Target, the Eisenbergiella phage tail fibre protein N-terminal domain-containing protein (possibly just one domain of it): MEEKMYYSIVTNIGEQLMTQAIAEGKKVNITEIAVGDGRGEYYKPDASQTALKNELWRGDINSCVISPDSPNIIVIAAVIPGDVGGFTVREMGVFDADGHMVALCNTPATPKVLIRDGIVNEMSLSMEIVLVNEGVVELVIDPNVITATKSELEAAKSELYHALDNKVNIIVTHENIPVSQRQEKTFYFIVNGSSEPGNDNIKISPNMGMKIVERGN

Starting minibinder: SRYKFNLYAFYELVASAQDEVEKAFKDKDGNEVKRTVIDKDGNEVEYTAIEFLKAMISNIVEEAKEQQ

Here is the predicted structure of the unmutated complex.
């Protein structure tokens, strides 16, 4: 009896797209996630796959961020709505803006029950992808998340330090700017879809309590 | 444990501050200069623009950890 293993892989096409993006000074923009039932069976993901075995739902991602636990891991989060269900999730795939499956994973069989009685029962999805160069993937922030772990704080600090050390401009935007229109040496953080960002729950003093002293030479 | 901290607001603050701080750390001819800064503890420290931004980021993160 083979022991079941669950893991994520970057597809062959995903690796090619990332290599091409580096060569062209572009980023891979992950925009969608899909789930499927693996045709009812456990299977090991294969890097040559271009699609899930049996896709049953697809939606926009909520976020794509650096893992708080490791700088080499990106985390893609999404939610299956409460009015979607009647299937068992055994696989997930993530797709770029052009519809290429960049990465996929298998998962333990996880039923998504269809709601019948007015109780909303959403399913949160989280897919981790190990990358050699996480800078090749577009980061997407969910503005409605108003808490962070210690690891998330330190990861954000480290990411911003790295950007500053490389003299990279930092832009946060609600616009989904096509990669072909983006400026070089600029990190774009795309805000995913909220009409009301979370409260500004960071207490920020001007310059964080620092004062620039103007002195004669 | 989780801190009350909006990462979107954090990134937005840093992005906004980057342009303003870089301008403040240039002389009238556009050359990058160091500035004397009184830090949050009252110490005088000489910073580049990048060092000032890093200190600001560090102070924001540390302040978030201190709040319960």
């Amino acid at each position: 009896m083979e022991e079941k293993m669950y893991y994520s892989i970057v597809t062959n096409i995903g690796e090619q797209l990332m290599t091409q993006a580096i060569a062209e000074g572009k980023k891979v923009n992950i925009t969608e996630i899909a789930v499927g039932d693996g045709r009812g069976e456990y299977y090991k993901p294969d890097a040559s796959q271009t699609a899930l075995k049996n896709e049953l739902w697809r939606g926009d991602i909520n976020s794509c961020v650096i893992s708080p636990d490791s700088p080499n891991i990106i985390v893609i989060a999404a939610v299956i709505p409460g009015d979607v269900g009647g299937f068992t999730v055994r696989e997930m795939g993530v797709f770029d803006a052009d519809g290429h499956m960049v990465a996929l994973c298998n998962t333990p069989a996880t039923p998504k029950v269809l709601i019948r009685d007015g109780i909303v029962n959403e399913m949160s999805l989280s897919m981790e992808i190990v990358l050699v160069n996480e800078g090749v993937v577009e980061l997407v922030i969910d503005p409605n998340v108003i808490t962070a772990t210690k690891s998330e704080l330190e990861a954000a600090k480290s990411e911003l330090y790295h950007a500053l050390d490389n003299k990279v401009n930092i832009i946060v935007t609600h616009e989904n700017i096509p990669v072909s229109q983006r400026q070089e040496k600029t990190f774009y953080f795309i805000v995913n879809g909220s009409s009301e960002p979370g409260n500004d729950n960071i207490k920020i003093s001007p310059n964080m309590g620092m004062k620039i002293v103007e002195r004669g030479n | 444990s989780r801190y009350k901290f909006n990462l979107y607001a954090f990134y937005e603050l840093v992005a906004s501050a980057q342009d303003e701080v870089e301008k403040a750390f240039k002389d009238k001819d556009g050359n990058e200069v160091k500035r004397t800064v009184i830090d949050k503890d009252g110490n005088e420290v000489e910073y580049t623009a990048i060092e000032f931004l890093k200190a600001m980021i560090s102070n924001i993160v540390e302040e978030a950890k201190e709040q319960q």

The site has three main parts. The binder's N-terminal loop runs along target I146 to T149. Its two helices lie against the target helix spanning K150 to D165, with helix 1 also reaching strand residues such as I141 and V172. Its first strand and helix 2 meet the target's C-terminal stretch, N201 to R215.

All structures and binding outcomes here come from computation, and none has been measured. Each variant is made from, and compared with, the best design so far, called the reference. Substitutions are always in the binder, and residues numbered above 68 always belong to the target.

Should I expect Y47->M + V61->F to leave binding to the target intact, or change it? The prediction is a change much for the worse, with no reliable placement of the binder. In the reference, Y47 on strand 2 grazes target M210, and V61 on helix 2 rests against target K157. A phenyl ring may be too bulky there, but either substitution could be responsible.

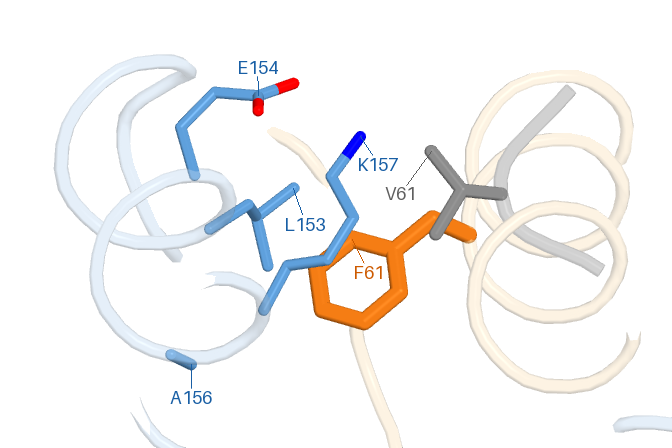
V61->F beside target L153, E154, A156 and K157, with the old side chain gray, the new one orange and target residues blue, as in all the close-ups. The close-ups each come from a single predicted structure, whose polar contacts are dashed; only those that persist from model to model count as bonds in the text.

Does the M56->Y variant weaken or strengthen the association with the target? It is predicted to strengthen it, and becomes the reference. On helix 2, methionine touches only target M208, whereas tyrosine also reaches N207, plausibly because its broad ring covers more of this loop. Binder N59 gains a hydrogen bond to the M208 backbone, and binder E63 a salt bridge with target K203.

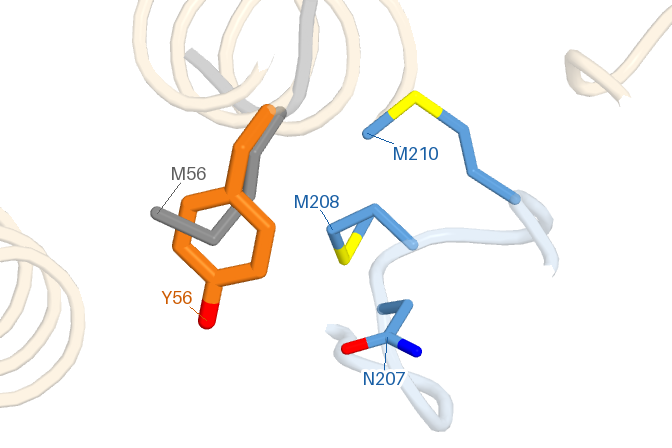
M56->Y beside target N207, M208 and M210.

Does Y56->A compromise recognition of the target? Yes, in the model it does, so tyrosine stays. Alanine still touches target M208 but cannot reach N207, and the hydrogen bond from binder N59 disappears. Together with the previous variant, this suggests that a large ring here helps seat helix 2 against the loop.

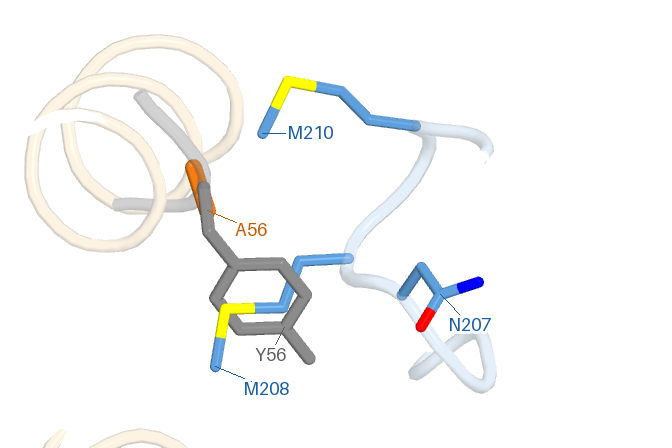
Y56->A beside target N207, M208 and M210.

Is K4->Q + L13->A expected to leave binding intact, or change it? The predicted change is for the better, and both substitutions carry forward. In the N-terminal loop, Q4 keeps lysine's contact with target N201 and adds a hydrogen bond through its amide. On helix 1, the smaller A13 gives up target I202 but retains I204, which binder I60 now also touches. Either the polar pairing or the reduced bulk could account for the gain.

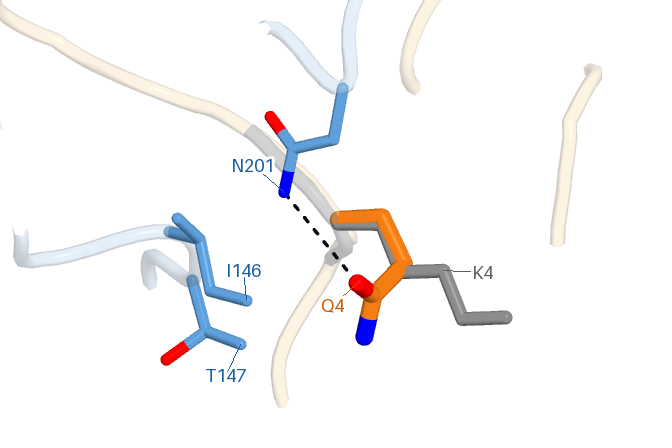
K4->Q beside target I146, T147 and N201.

Does E63->M weaken or strengthen the association? It is predicted to weaken it greatly. E63, on helix 2, only skims target K203 and M208 in this reference, while methionine presses against both and against I202. Meanwhile binder R2 loses its hydrogen bond to target S124, and binder F5 its backbone bond to T147. Extra packing may come at the expense of the binder's overall seating, and the charge that complements K203 is gone.

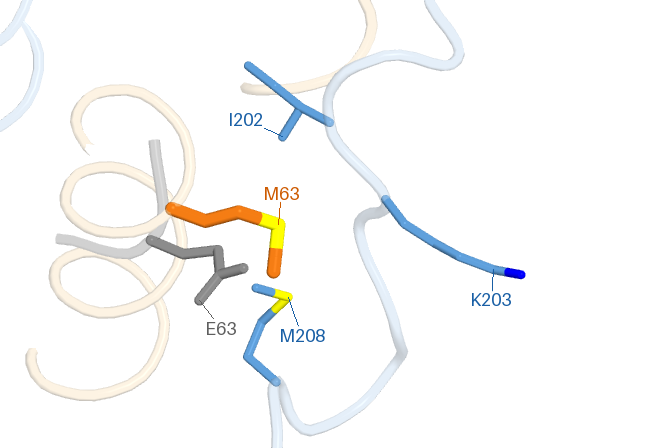
E63->M beside target I202, K203 and M208.

Does S58->G compromise recognition? No, predicted recognition is about the same, and the reference keeps serine. Both residues merely brush target K157 and Y161 from helix 2, so the hydroxyl appears to contribute little.

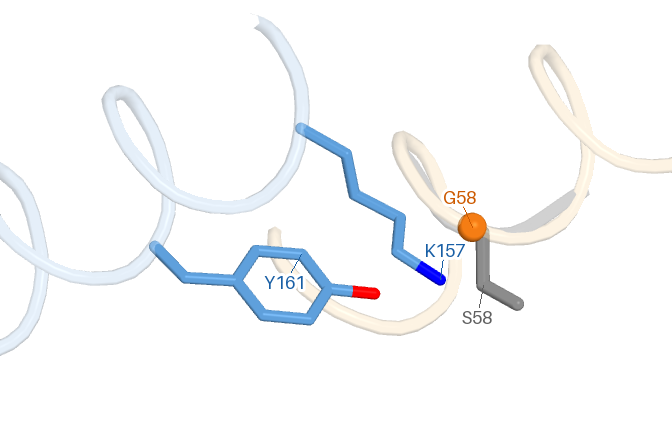
S58->G beside target K157 and Y161.

Should I expect R35->M to preserve binding, or change it? Expect a large predicted change for the worse. On strand 1, methionine retains arginine's contact with target I212 and adds R215, so local packing does not explain the result. Farther away, the N-terminal loop loses its bonds to target S124 and T147 from R2 and F5 respectively, hinting at a shifted pose.

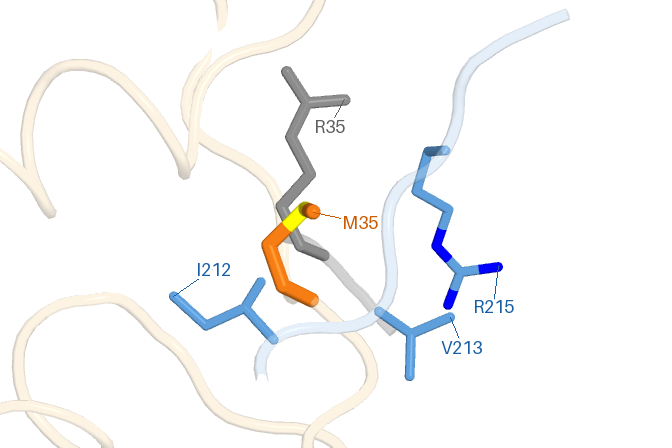
R35->M beside target I212, V213 and R215.

Does R2->E + A13->R + F25->Y weaken or strengthen the association? The model has it much weaker. Binder R2 hydrogen-bonds to target S124 and T147 and forms a salt bridge with E152. Glutamate, whose charge would repel E152, keeps only a touch on T147. On helix 1, R13 trades packing on target I204 for a salt bridge with D200, and Y25 loses phenylalanine's contact with I212. The charge reversal is a likely culprit, though it is not tested alone.

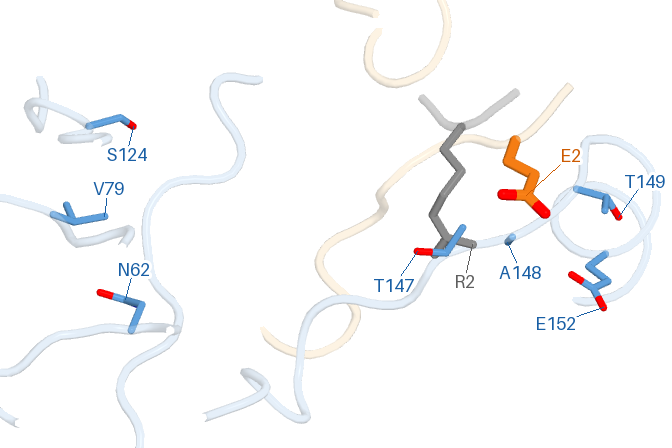
R2->E beside target N62, V79, S124, T147, A148, T149 and E152.

Does A9->L + I50->T + E63->D compromise recognition? No, predicted recognition improves, and all three enter the reference. On helix 1, A9 sits against target I202, while L9 lightly brushes P197, D200, I202 and I204. On helix 2, T50 keeps isoleucine's contact with target L164, and D63 stays acidic and just within reach of K203 and M208. Binder Y8 gains contact with target H174. These modest shifts single out no one substitution.

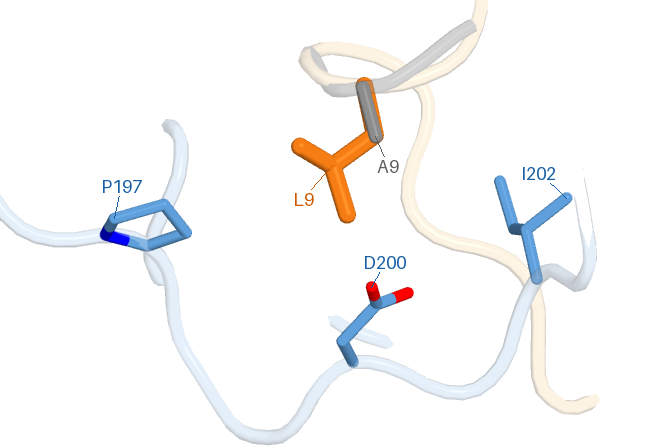
A9->L beside target P197, D200 and I202.

Is E20->Q + S58->G expected to leave binding intact, or change it? It changes for the worse in the prediction. Position 20, on helix 1, has no lasting target contact with either side chain, and G58 loses only a faint touch on target K157. The contacts offer little explanation. S58->G was neutral in an earlier reference, which casts suspicion on E20->Q without proving it responsible.

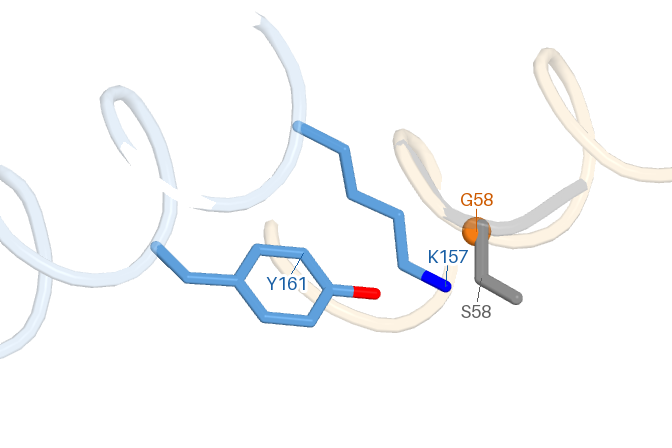
S58->G beside target K157 and Y161.

Does R2->S + V37->F weaken or strengthen the association? Predicted association is far weaker, and the model cannot settle on a complex. Serine lacks the reach and charge with which binder R2 engages target S124, T147 and E152. On strand 1, phenylalanine may crowd the spot where V37 meets target M210 and I212. Either could be the cause.

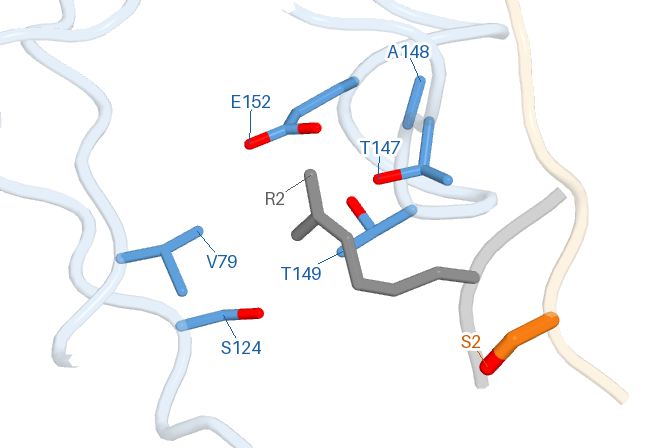
R2->S, with the variant superimposed on the reference pose, beside target V79, S124, T147, A148, T149 and E152.

Does Y8->E compromise recognition? Yes, severely, according to the model. Y8 on helix 1 nestles among target I141, P143, V172, H174, V191 and P197. Glutamate hydrogen-bonds to H174 but otherwise touches only V191, and several hydrogen bonds from the binder's N-terminal loop vanish. This largely nonpolar pocket seems to suit a ring far better than a charge.

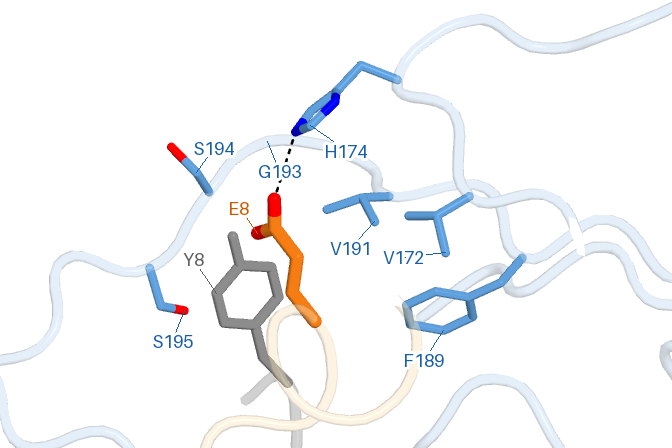
Y8->E beside target V172, H174, F189, V191, G193, S194 and S195.

Should I expect V14->L + A15->V to leave binding intact, or change it? The forecast is much worse, with no dependable binding geometry. On helix 1, V14 lies against target L160 and A15 against I170. Both replacements are nonpolar but larger, so one or both may overfill a close fit.

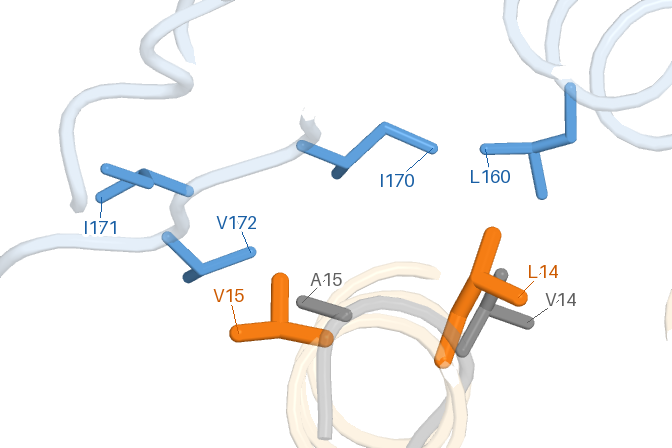
V14->L + A15->V, with the variant superimposed on the reference pose, beside target L160, I170, I171 and V172.

Does F25->A + I38->V weaken or strengthen the association? It is computed to weaken it sharply, leaving the binder's position uncertain. F25 on helix 1 covers target I212, while I38 on strand 1 pairs with the K211 backbone and leans on V213. Both substitutions remove nonpolar bulk from this stretch, a plausible cause, though their shares cannot be separated.

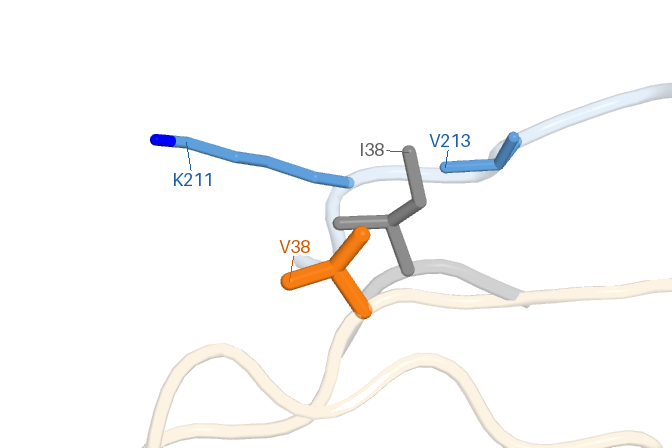
I38->V beside target K211 and V213.

Does Y8->F + K54->D compromise recognition? Yes, predicted recognition falls steeply, and no trustworthy complex emerges. F8 keeps the ring for the pocket but lacks the hydroxyl. On helix 2, K54 lies along target Y161 and forms a salt bridge with D165, so aspartate would put acid against acid. That is the more obvious liability, but the hydroxyl may matter too.

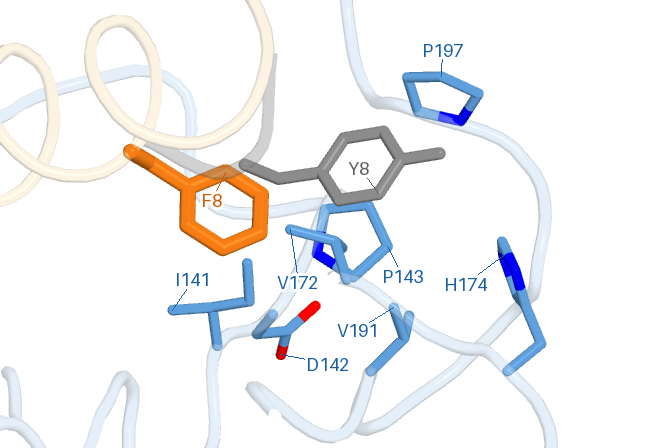
Y8->F, with the variant superimposed on the reference pose, beside target I141, D142, P143, V172, H174, V191 and P197.

Is F10->L + I38->T expected to preserve binding, or change it? The modelled change is much for the worse. On helix 1, L10 keeps target L160 but loses the ring's contact with A156. T38 retains the backbone bond to target K211 but no longer packs against V213. Binder Y8 also loses target I141. Thinner nonpolar coverage at either position could explain the drop.

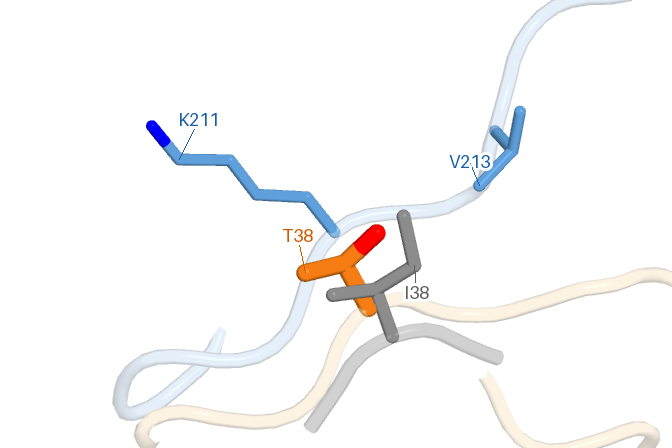
I38->T beside target K211 and V213.

Does R35->H + I38->M + N59->E weaken or strengthen the association? It is predicted to weaken it greatly. On strand 1, H35 still touches target I212, and M38 retains K211 and V213. On helix 2, E59 loses both the packing and the backbone hydrogen bond that asparagine makes with target M208, and binder Y56 loses N207. Glutamate lacks asparagine's hydrogen-bond donor, which may matter, but the strand substitutions cannot be cleared.

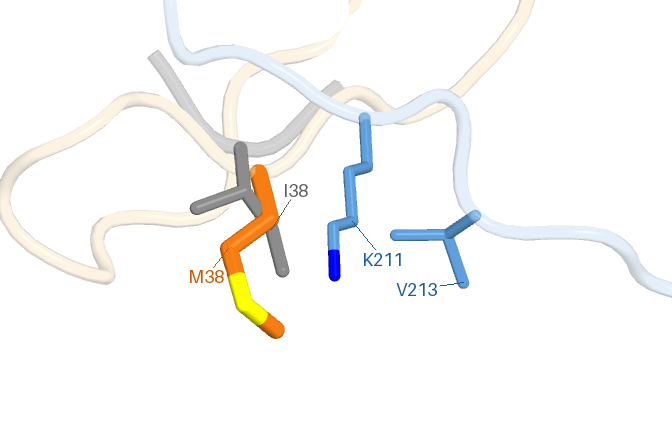
I38->M beside target K211 and V213.

The best design overall carries K4->Q + A9->L + L13->A + I50->T + M56->Y + E63->D. It is predicted to bind far better than the start, with a confidently modelled interface.

Its sequence: SRYQFNLYLFYEAVASAQDEVEKAFKDKDGNEVKRTVIDKDGNEVEYTATEFLKAYISNIVEDAKEQQ

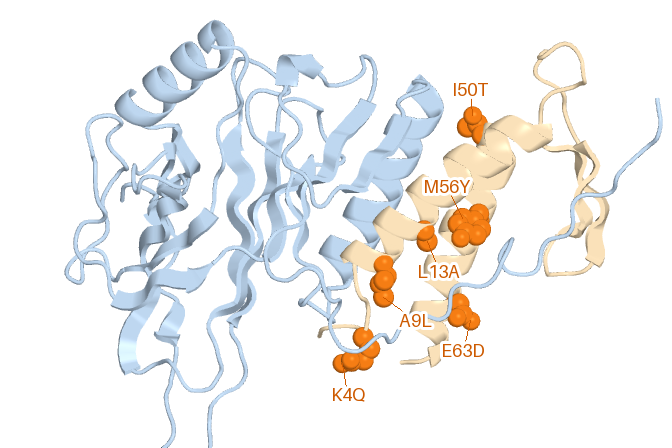
The final complex, with the target pale blue, the binder pale orange and side chains that differ from the start shown as orange spheres.

What does this target want from a binder? The predictions favor an N-terminal loop paired with the backbone of target I146 to A148, with binder R2 reaching target E152. On helix 1, they favor tyrosine in the pocket at position 8, the rings of F10 and Y11 over target A156 and L160, and compact nonpolar residues at 14 and 15. Along target K211 to V213, they favor strand pairing backed by binder F25, V37 and I38, with arginine kept at 35. On helix 2, they favor a large aromatic at 56 and a hydrogen-bond donor at 59 against target N207 and M208, lysine at 54 opposite D165, and an acid at 63.

The clearest things to avoid, each predicted to be harmful alone, are glutamate at binder position 8, alanine at 56, and methionine at 35 or 63. Combined substitutions also suggest, less firmly, avoiding acids opposite target E152 and D165, added bulk at binder 14, 15, 37 and 61, and smaller side chains at 10, 25 and 38.